# Mutating a minibinder against a transglycosylase SLT domain

The target is a transglycosylase SLT domain-containing protein from Enterobacteriaceae. The site lies mainly along the helical C-terminal stretch of the sequence shown.

Target: MPAITPEIQTCVQAAAHRYNLPVKLILAVIKAEGGKNGLVKHNKNGSVDLGIMQINSIHLGTLKKFGISYNDILFRTCTNIEVGTWILRRQFSDVTDYRDSEQWWRAVGNYHSHTPRHNLAYQKKVWLHLSILQE

Starting 66-residue binder: MTKKEKFLELVKELLKILLSLLEVIRKLVNEDGEMTEEEAEEEEAEYFALFLKAVTKKYKKFKKEQ

Predicted structure:
């Protein structure tokens, strides 16, 4: 499991503020993904997951429009975390009641998969990491 | 509720989450064919390690507060 470095902590704090997400949630997602700068993980559908937050290559077209390159995502710590946090924030766009834990956690699971059973497994993985991070 | 009872309830909740996750992983292998047995064994080992880490952290906090 890659360690949370001071650099990662700093990047996460900035992304959490910008996208209005809890710092510990973003850290738990990073731990659940197990990514690191330079990591390319190949998916069955031909796409790849990139870097610290394992950002899927399906997003590269949109990111290019904002001046963010493949190498930026793969190697630049804060760029990866900011983009990953933006993607995570977007999963909450359909949540109608943030007090409904089922909706909230399904949104978290959608970072990984919209397929129900994969989503559910991811929710629980993130929950375990979150429980370790909390006192 | 006593601090001991609170700690034991936290451990029970963590165990419930672990067992639920293991069940989902087994369904991904056995019902969906979405995960190989080798992949499932690796995931299960990781989840057991995470569970143990979480319990250890809660136990250390419980002992510190005694």
């Amino acid at each position: 499991m890659p360690a949370i470095t001071p650099e990662i902590q700093t990047c996460v704090q900035a992304a959490a503020h910008r996208y209005n997400l809890p710092v510990k949630l973003i850290l738990a997602v990073i731990k659940a993904e197990g990514g690191k700068n330079g990591l390319v993980k190949h998916n069955k559908n031909g796409s790849v997951d990139l870097g610290i937050m394992q950002i899927n290559s399906i997003h590269l077209g949109t990111l290019k429009k904002f001046g963010i390159s493949y190498n930026d995502i793969l190697f630049r710590t804060c760029t990866n975390i900011e983009v990953g946090t933006w993607i995570l924030r977007r999963q909450f766009s359909d949540v109608t009641d943030y007090r409904d834990s089922e909706q909230w956690w399904r949104a978290v699971g959608n970072y990984h998969s919209h397929t129900p059973r994969h989503n559910l497994a991811y929710q629980k993985k993130v929950w375990l990491h979150l429980s370790i991070l909390q006192e | 509720m006593t601090k001991k009872e609170k700690f034991l309830e936290l451990v029970k909740e963590l165990l419930k989450i672990l067992l639920s996750l293991l069940e989902v992983i087994r369904k991904l292998v056995n019902e969906d064919g979405e995960m190989t047995e080798e992949e499932a064994e690796e995931e299960e080992a990781e989840y057991f390690a995470l569970f143990l880490k979480a319990v250890t952290k809660k136990y250390k906090k419980f002992k510190k507060e005694q």

Nothing here is measured: all structures and binding effects are computed predictions. Each variant is compared with the baseline, the best design so far. Mutations are in the binder, while residues numbered 117 and above belong to the target.

## 1. E43L and L50W

Q: How do E43L and L50W affect binding?

A: Negatively, by prediction. On binder helix 2, E43 grazes K125 and L50 rests against H129 and I132. The variant cannot be placed reliably, perhaps because tryptophan is too bulky here.

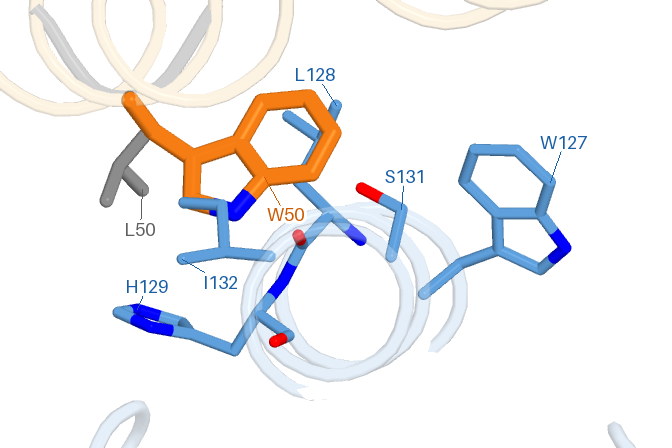
L50W overlaid on the baseline pose near H129 and I132, with the old side chain gray, the new orange and target residues blue. Throughout, dashed lines are the polar contacts of just the one model drawn; the text follows the consensus of the predictions, so the two can differ.

## 2. I17A and L21E

Q: Should I17A with L21E be avoided?

A: Yes, predicted binding drops. On binder helix 1, I17 meets W127 and L128, while L21 meets A121 and K124. No dependable pose emerges; shrinking one hydrophobic side chain and charging another may undermine this packing.

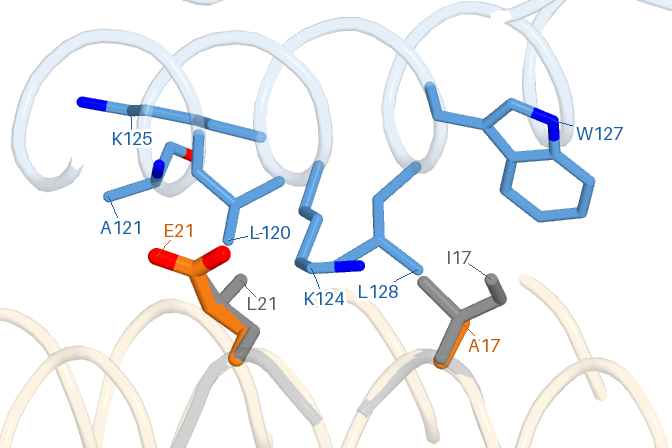
I17A and L21E overlaid on the baseline pose near A121, K124, W127 and L128.

## 3. L50F and K53F

Q: Should I prioritize L50F with K53F?

A: No, modelled binding falls. Both original residues touch I132, and L50 also touches H129. Two aromatic rings may crowd this patch, though the variant's placement is uncertain.

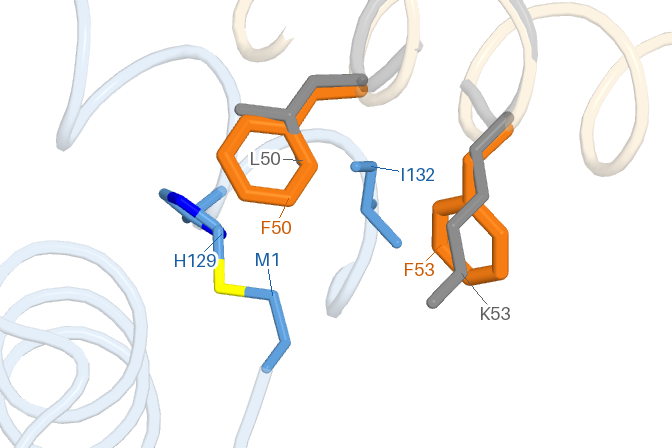
L50F and K53F overlaid on the baseline pose near H129 and I132.

## 4. I17T and L28I

Q: Which binds more strongly, the baseline or I17T with L28I?

A: The variant is predicted to be far stronger and becomes the baseline. T17 keeps W127 and L128 and adds K124, I28 retains R117 and H118, and E34 gains a hydrogen bond to H118. The beta-branched replacements may seat helix 1 better, but neither earns separate credit.

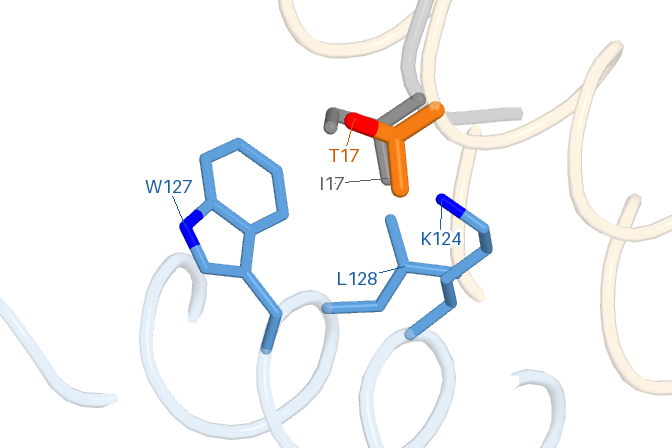
I17T beside K124, W127 and L128.

## 5. K27E, K53Q and K57A

Q: Can K27E, K53Q and K57A together be considered beneficial?

A: No, they are predicted to be detrimental. E27 replaces a like-charge pairing with a salt bridge to R117, and Q53 still touches I132. However, positions 57 and 58 lose their hydrogen bonds to the backbones of I132 and Q134, which may outweigh that gain.

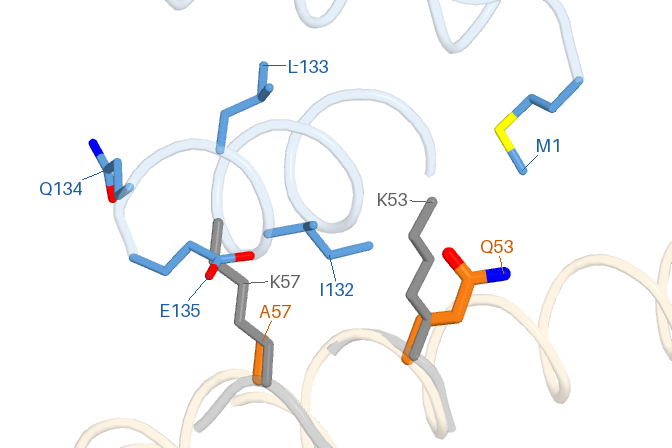
K57A and K53Q near I132, Q134 and E135.

## 6. L14R, E31Q and D32S

Q: What would you expect L14R, E31Q and D32S to do to binding?

A: The prediction is a severe weakening, with no trustworthy pose. L14 lies against W127, while E31 and D32 form salt bridges with R117. Charging the first position and neutralizing the others plausibly loosens both ends of helix 1's contact.

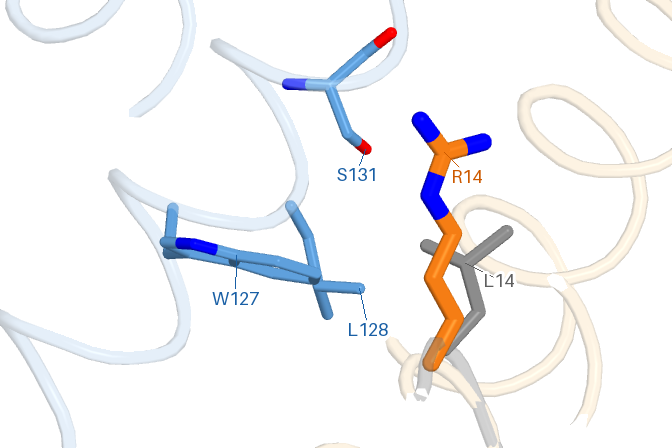
L14R overlaid on the baseline pose near W127, L128 and S131.

## 7. E34D and A54Q

Q: Briefly, what is the effect of E34D with A54Q?

A: Strongly negative, as modelled. Loop residue E34 hydrogen-bonds to H118, and A54 sits against I132. The variant has no reliable placement; glutamine may not fit where alanine's methyl group does.

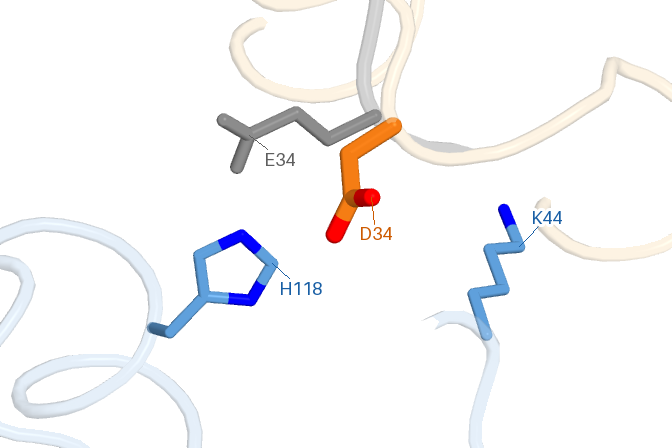
E34D overlaid on the baseline pose near target K44 and H118.

## 8. V24G and E34D

Q: Is V24G with E34D a pair to avoid?

A: Yes, computed binding drops sharply, leaving the pose unresolved. V24 nestles among R117, L120 and A121. Glycine removes that side chain and tends to destabilize helices, while shortening E34 may disturb its bond to H118.

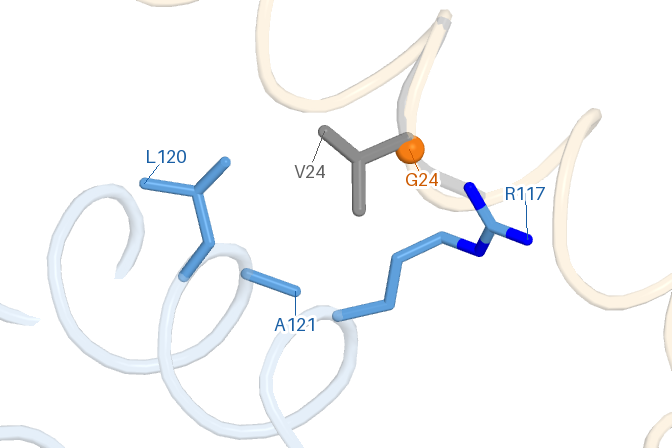
V24G overlaid on the baseline pose near R117, L120 and A121.

## 9. E13D and K27E

Q: Does E13D with K27E deserve priority?

A: No, predicted binding falls. Position 13 still touches W127, E27 forms a salt bridge with R117, and E34 adds packing against H118. These contacts do not explain the decline.

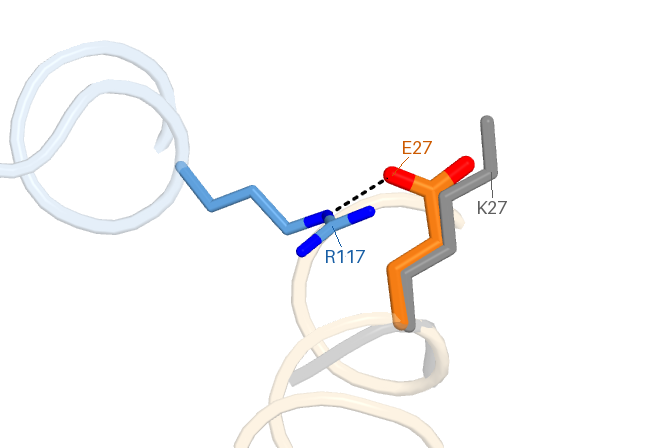
K27E beside R117.

## 10. I28G and K53M

Q: How does I28G with K53M rank against the baseline?

A: The baseline is predicted to bind far more strongly. I28 covers R117 and H118, whereas glycine only brushes R117. K27's packing and E31's salt bridge with R117 disappear, as does V24's contact with L120. M53 keeps I132, so suspicion falls on the glycine.

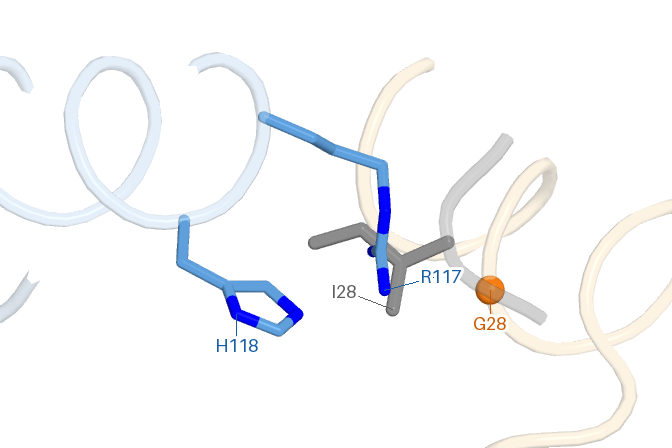
I28G beside R117 and H118.

## 11. E43Q and K53M

Q: Is E43Q with K53M beneficial for engaging the target?

A: No, it is detrimental in the model. Position 43 has no lasting target contact before or after, and methionine touches I132 as lysine does. The contacts leave this loss unexplained.

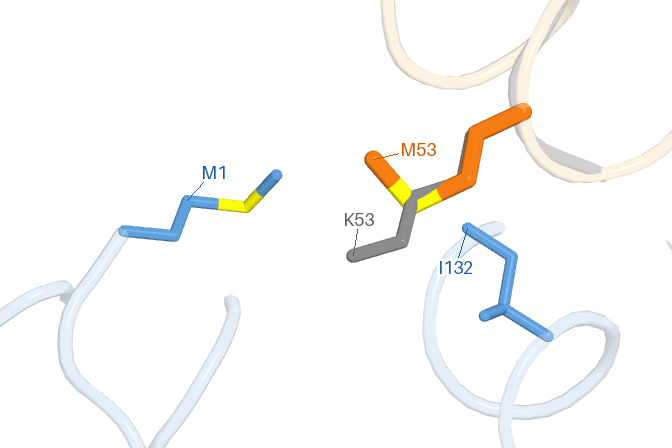
K53M near target M1 and I132.

## 12. V24I, K27E and E34D

Q: What, if anything, should V24I, K27E and E34D do to binding?

A: They are expected to strengthen it, and all three enter the baseline. The larger I24 keeps R117, L120 and A121 and also reaches K124. E27 offers R117 an opposite charge, while D34 trades the H118 hydrogen bond for a backbone hydrogen bond with target K44. Fuller packing and charge pairing may both contribute, although K27E and E34D also occur in losing variants.

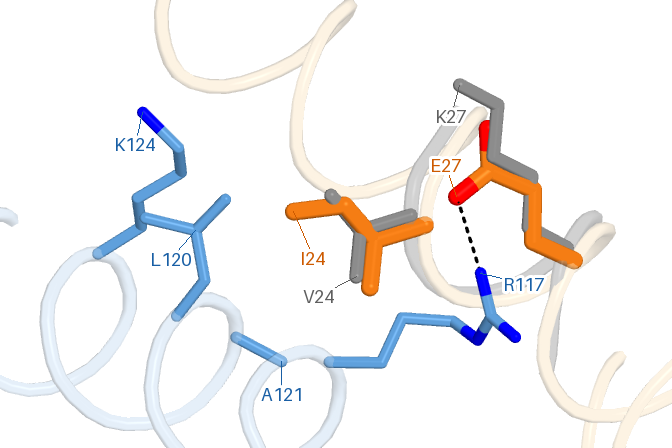
V24I and K27E near R117, L120, A121 and K124.

## 13. E31Y and Y47Q

Q: In short, what effect does E31Y with Y47Q have?

A: A strongly negative one, by prediction. Y31 touches R117 without the former salt bridge. Q47 still meets K125, whose salt bridge shifts from E46 to E43. Glutamine may support that lysine less well than a broad aromatic ring.

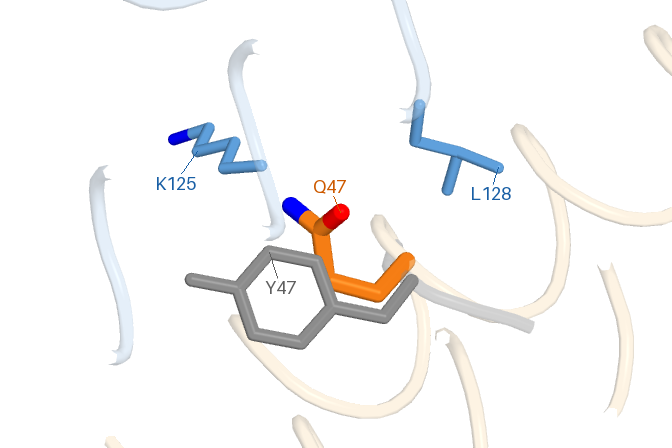
Y47Q beside K125 and L128.

## 14. L14I, I24T and D32W

Q: Should the combination of L14I, I24T and D32W be avoided?

A: Yes, predicted binding plunges, and no credible pose remains. The mutations reshape a contact with W127, put a hydroxyl near L120 and A121, and remove an acid paired with R117. Any could contribute.

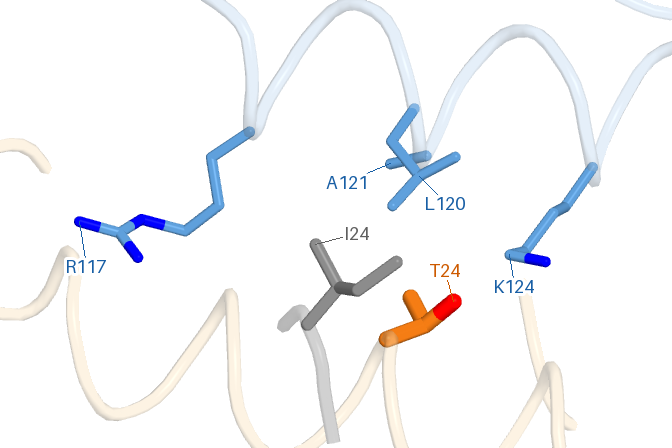
I24T overlaid on the baseline pose near R117, L120, A121 and K124.

## 15. L14M and E27W

Q: Should I prioritize making L14M with E27W?

A: No, computed binding falls. M14 keeps W127 and adds L128, but R117, though touching W27, loses its salt bridges to positions 27 and 31. Extra packing apparently fails to compensate.

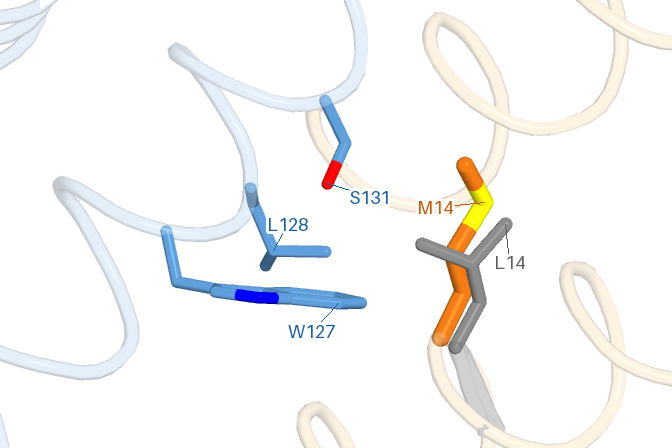
L14M near W127, L128 and S131.

## 16. K58T and K61H

Q: Which is stronger, K58T with K61H or the baseline?

A: The baseline, by a wide predicted margin. K58 hydrogen-bonds to the backbone of S131 and Q134, and K61 to that of E135. T58 loses steady contact and H61 only skims E135, suggesting that lysine's reach and charge suit the target's tail.

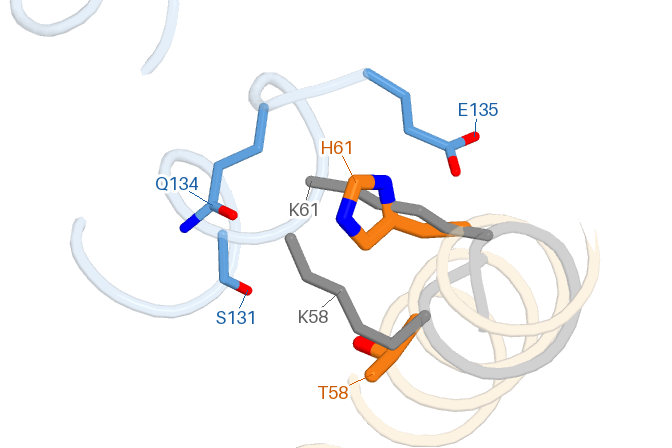
K58T and K61H near S131, Q134 and E135.

## 17. E31Y and K64R

Q: Can E31Y with K64R be regarded as beneficial?

A: Yes, modelled binding improves, and both join the baseline. Y31 stays against R117 but gives up a salt bridge, and position 64 has no steady contact either way, so the contacts do not explain the gain. Variant 13 shares E31Y, which suggests Y47Q is the liability there.

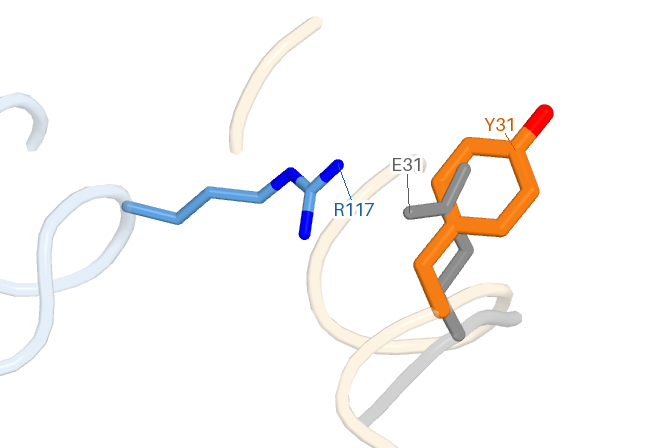
E31Y beside R117.

## 18. E13W and E27I

Q: How would you expect E13W with E27I to change binding?

A: They are predicted to weaken it greatly. I27 touches R117 but cannot pair with its charge. W13 keeps W127, perhaps crowding its neighbors: L14 loses W127, and T17 loses K124 and L128. A new hydrogen bond from Y47 to A121's backbone seems insufficient.

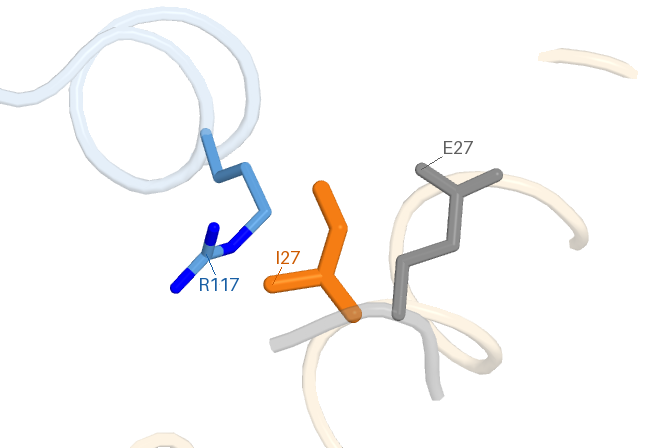
E27I beside R117.

## 19. T17I and I28K

Q: In brief, what is the effect of T17I with I28K?

A: Strongly negative, as computed. I17 loses L128, while K28 leaves R117 and scarcely reaches H118, possibly through repulsion by the arginine. I24 also loses R117 and L120, and E13 loses W127, although D34 gains a salt bridge with target K44.

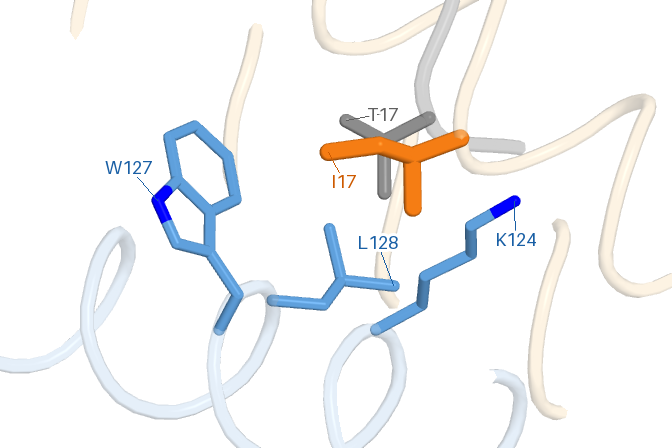
T17I beside K124, W127 and L128.

## What the target wants

The best design is variant 17, which carries I17T, V24I, K27E, L28I, E31Y, E34D and K64R and is predicted to bind far better than the start.

Final binder: MTKKEKFLELVKELLKTLLSLLEIIREIVNYDGDMTEEEAEEEEAEYFALFLKAVTKKYKKFKREQ

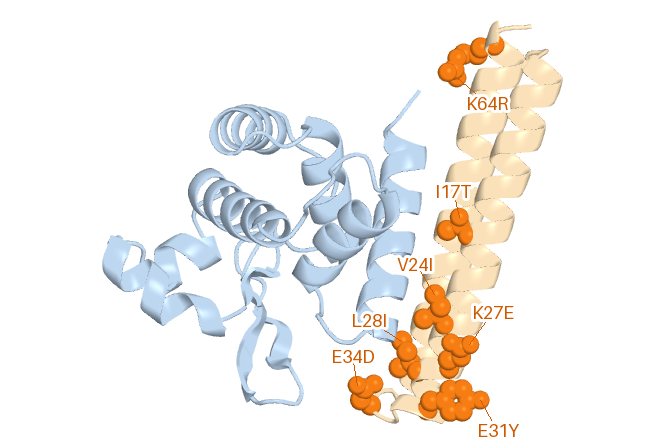
The final complex, with the target pale blue, the binder pale orange and mutated side chains as orange spheres.

Because every variant combines mutations, preferences at single positions are inferences. Along helix 1, the predictions favor compact packing: leucines at 14 and 21 and threonine at 17 against A121 through L128, and isoleucines at 24 and 28 around R117. Acids at 27 and 32 complement that arginine, with tyrosine accepted at 31. D34 meets H118 and, along with E39, engages target K44.

On helix 2, they favor acidic E46 and aromatic Y47 at K125, leucine at 50 against H129, and small A54 against I132. Long lysines at 53, 57, 58 and 61 line the target's end, with K57 and K58 bonding to its backbone.

The predictions argue against glycine at 24 or 28, charge at 14, 21 or 28, added bulk at 50 or 54, glutamine at 47, removing the acids at 27 or 32, and shortening the lysines that reach the target's tail.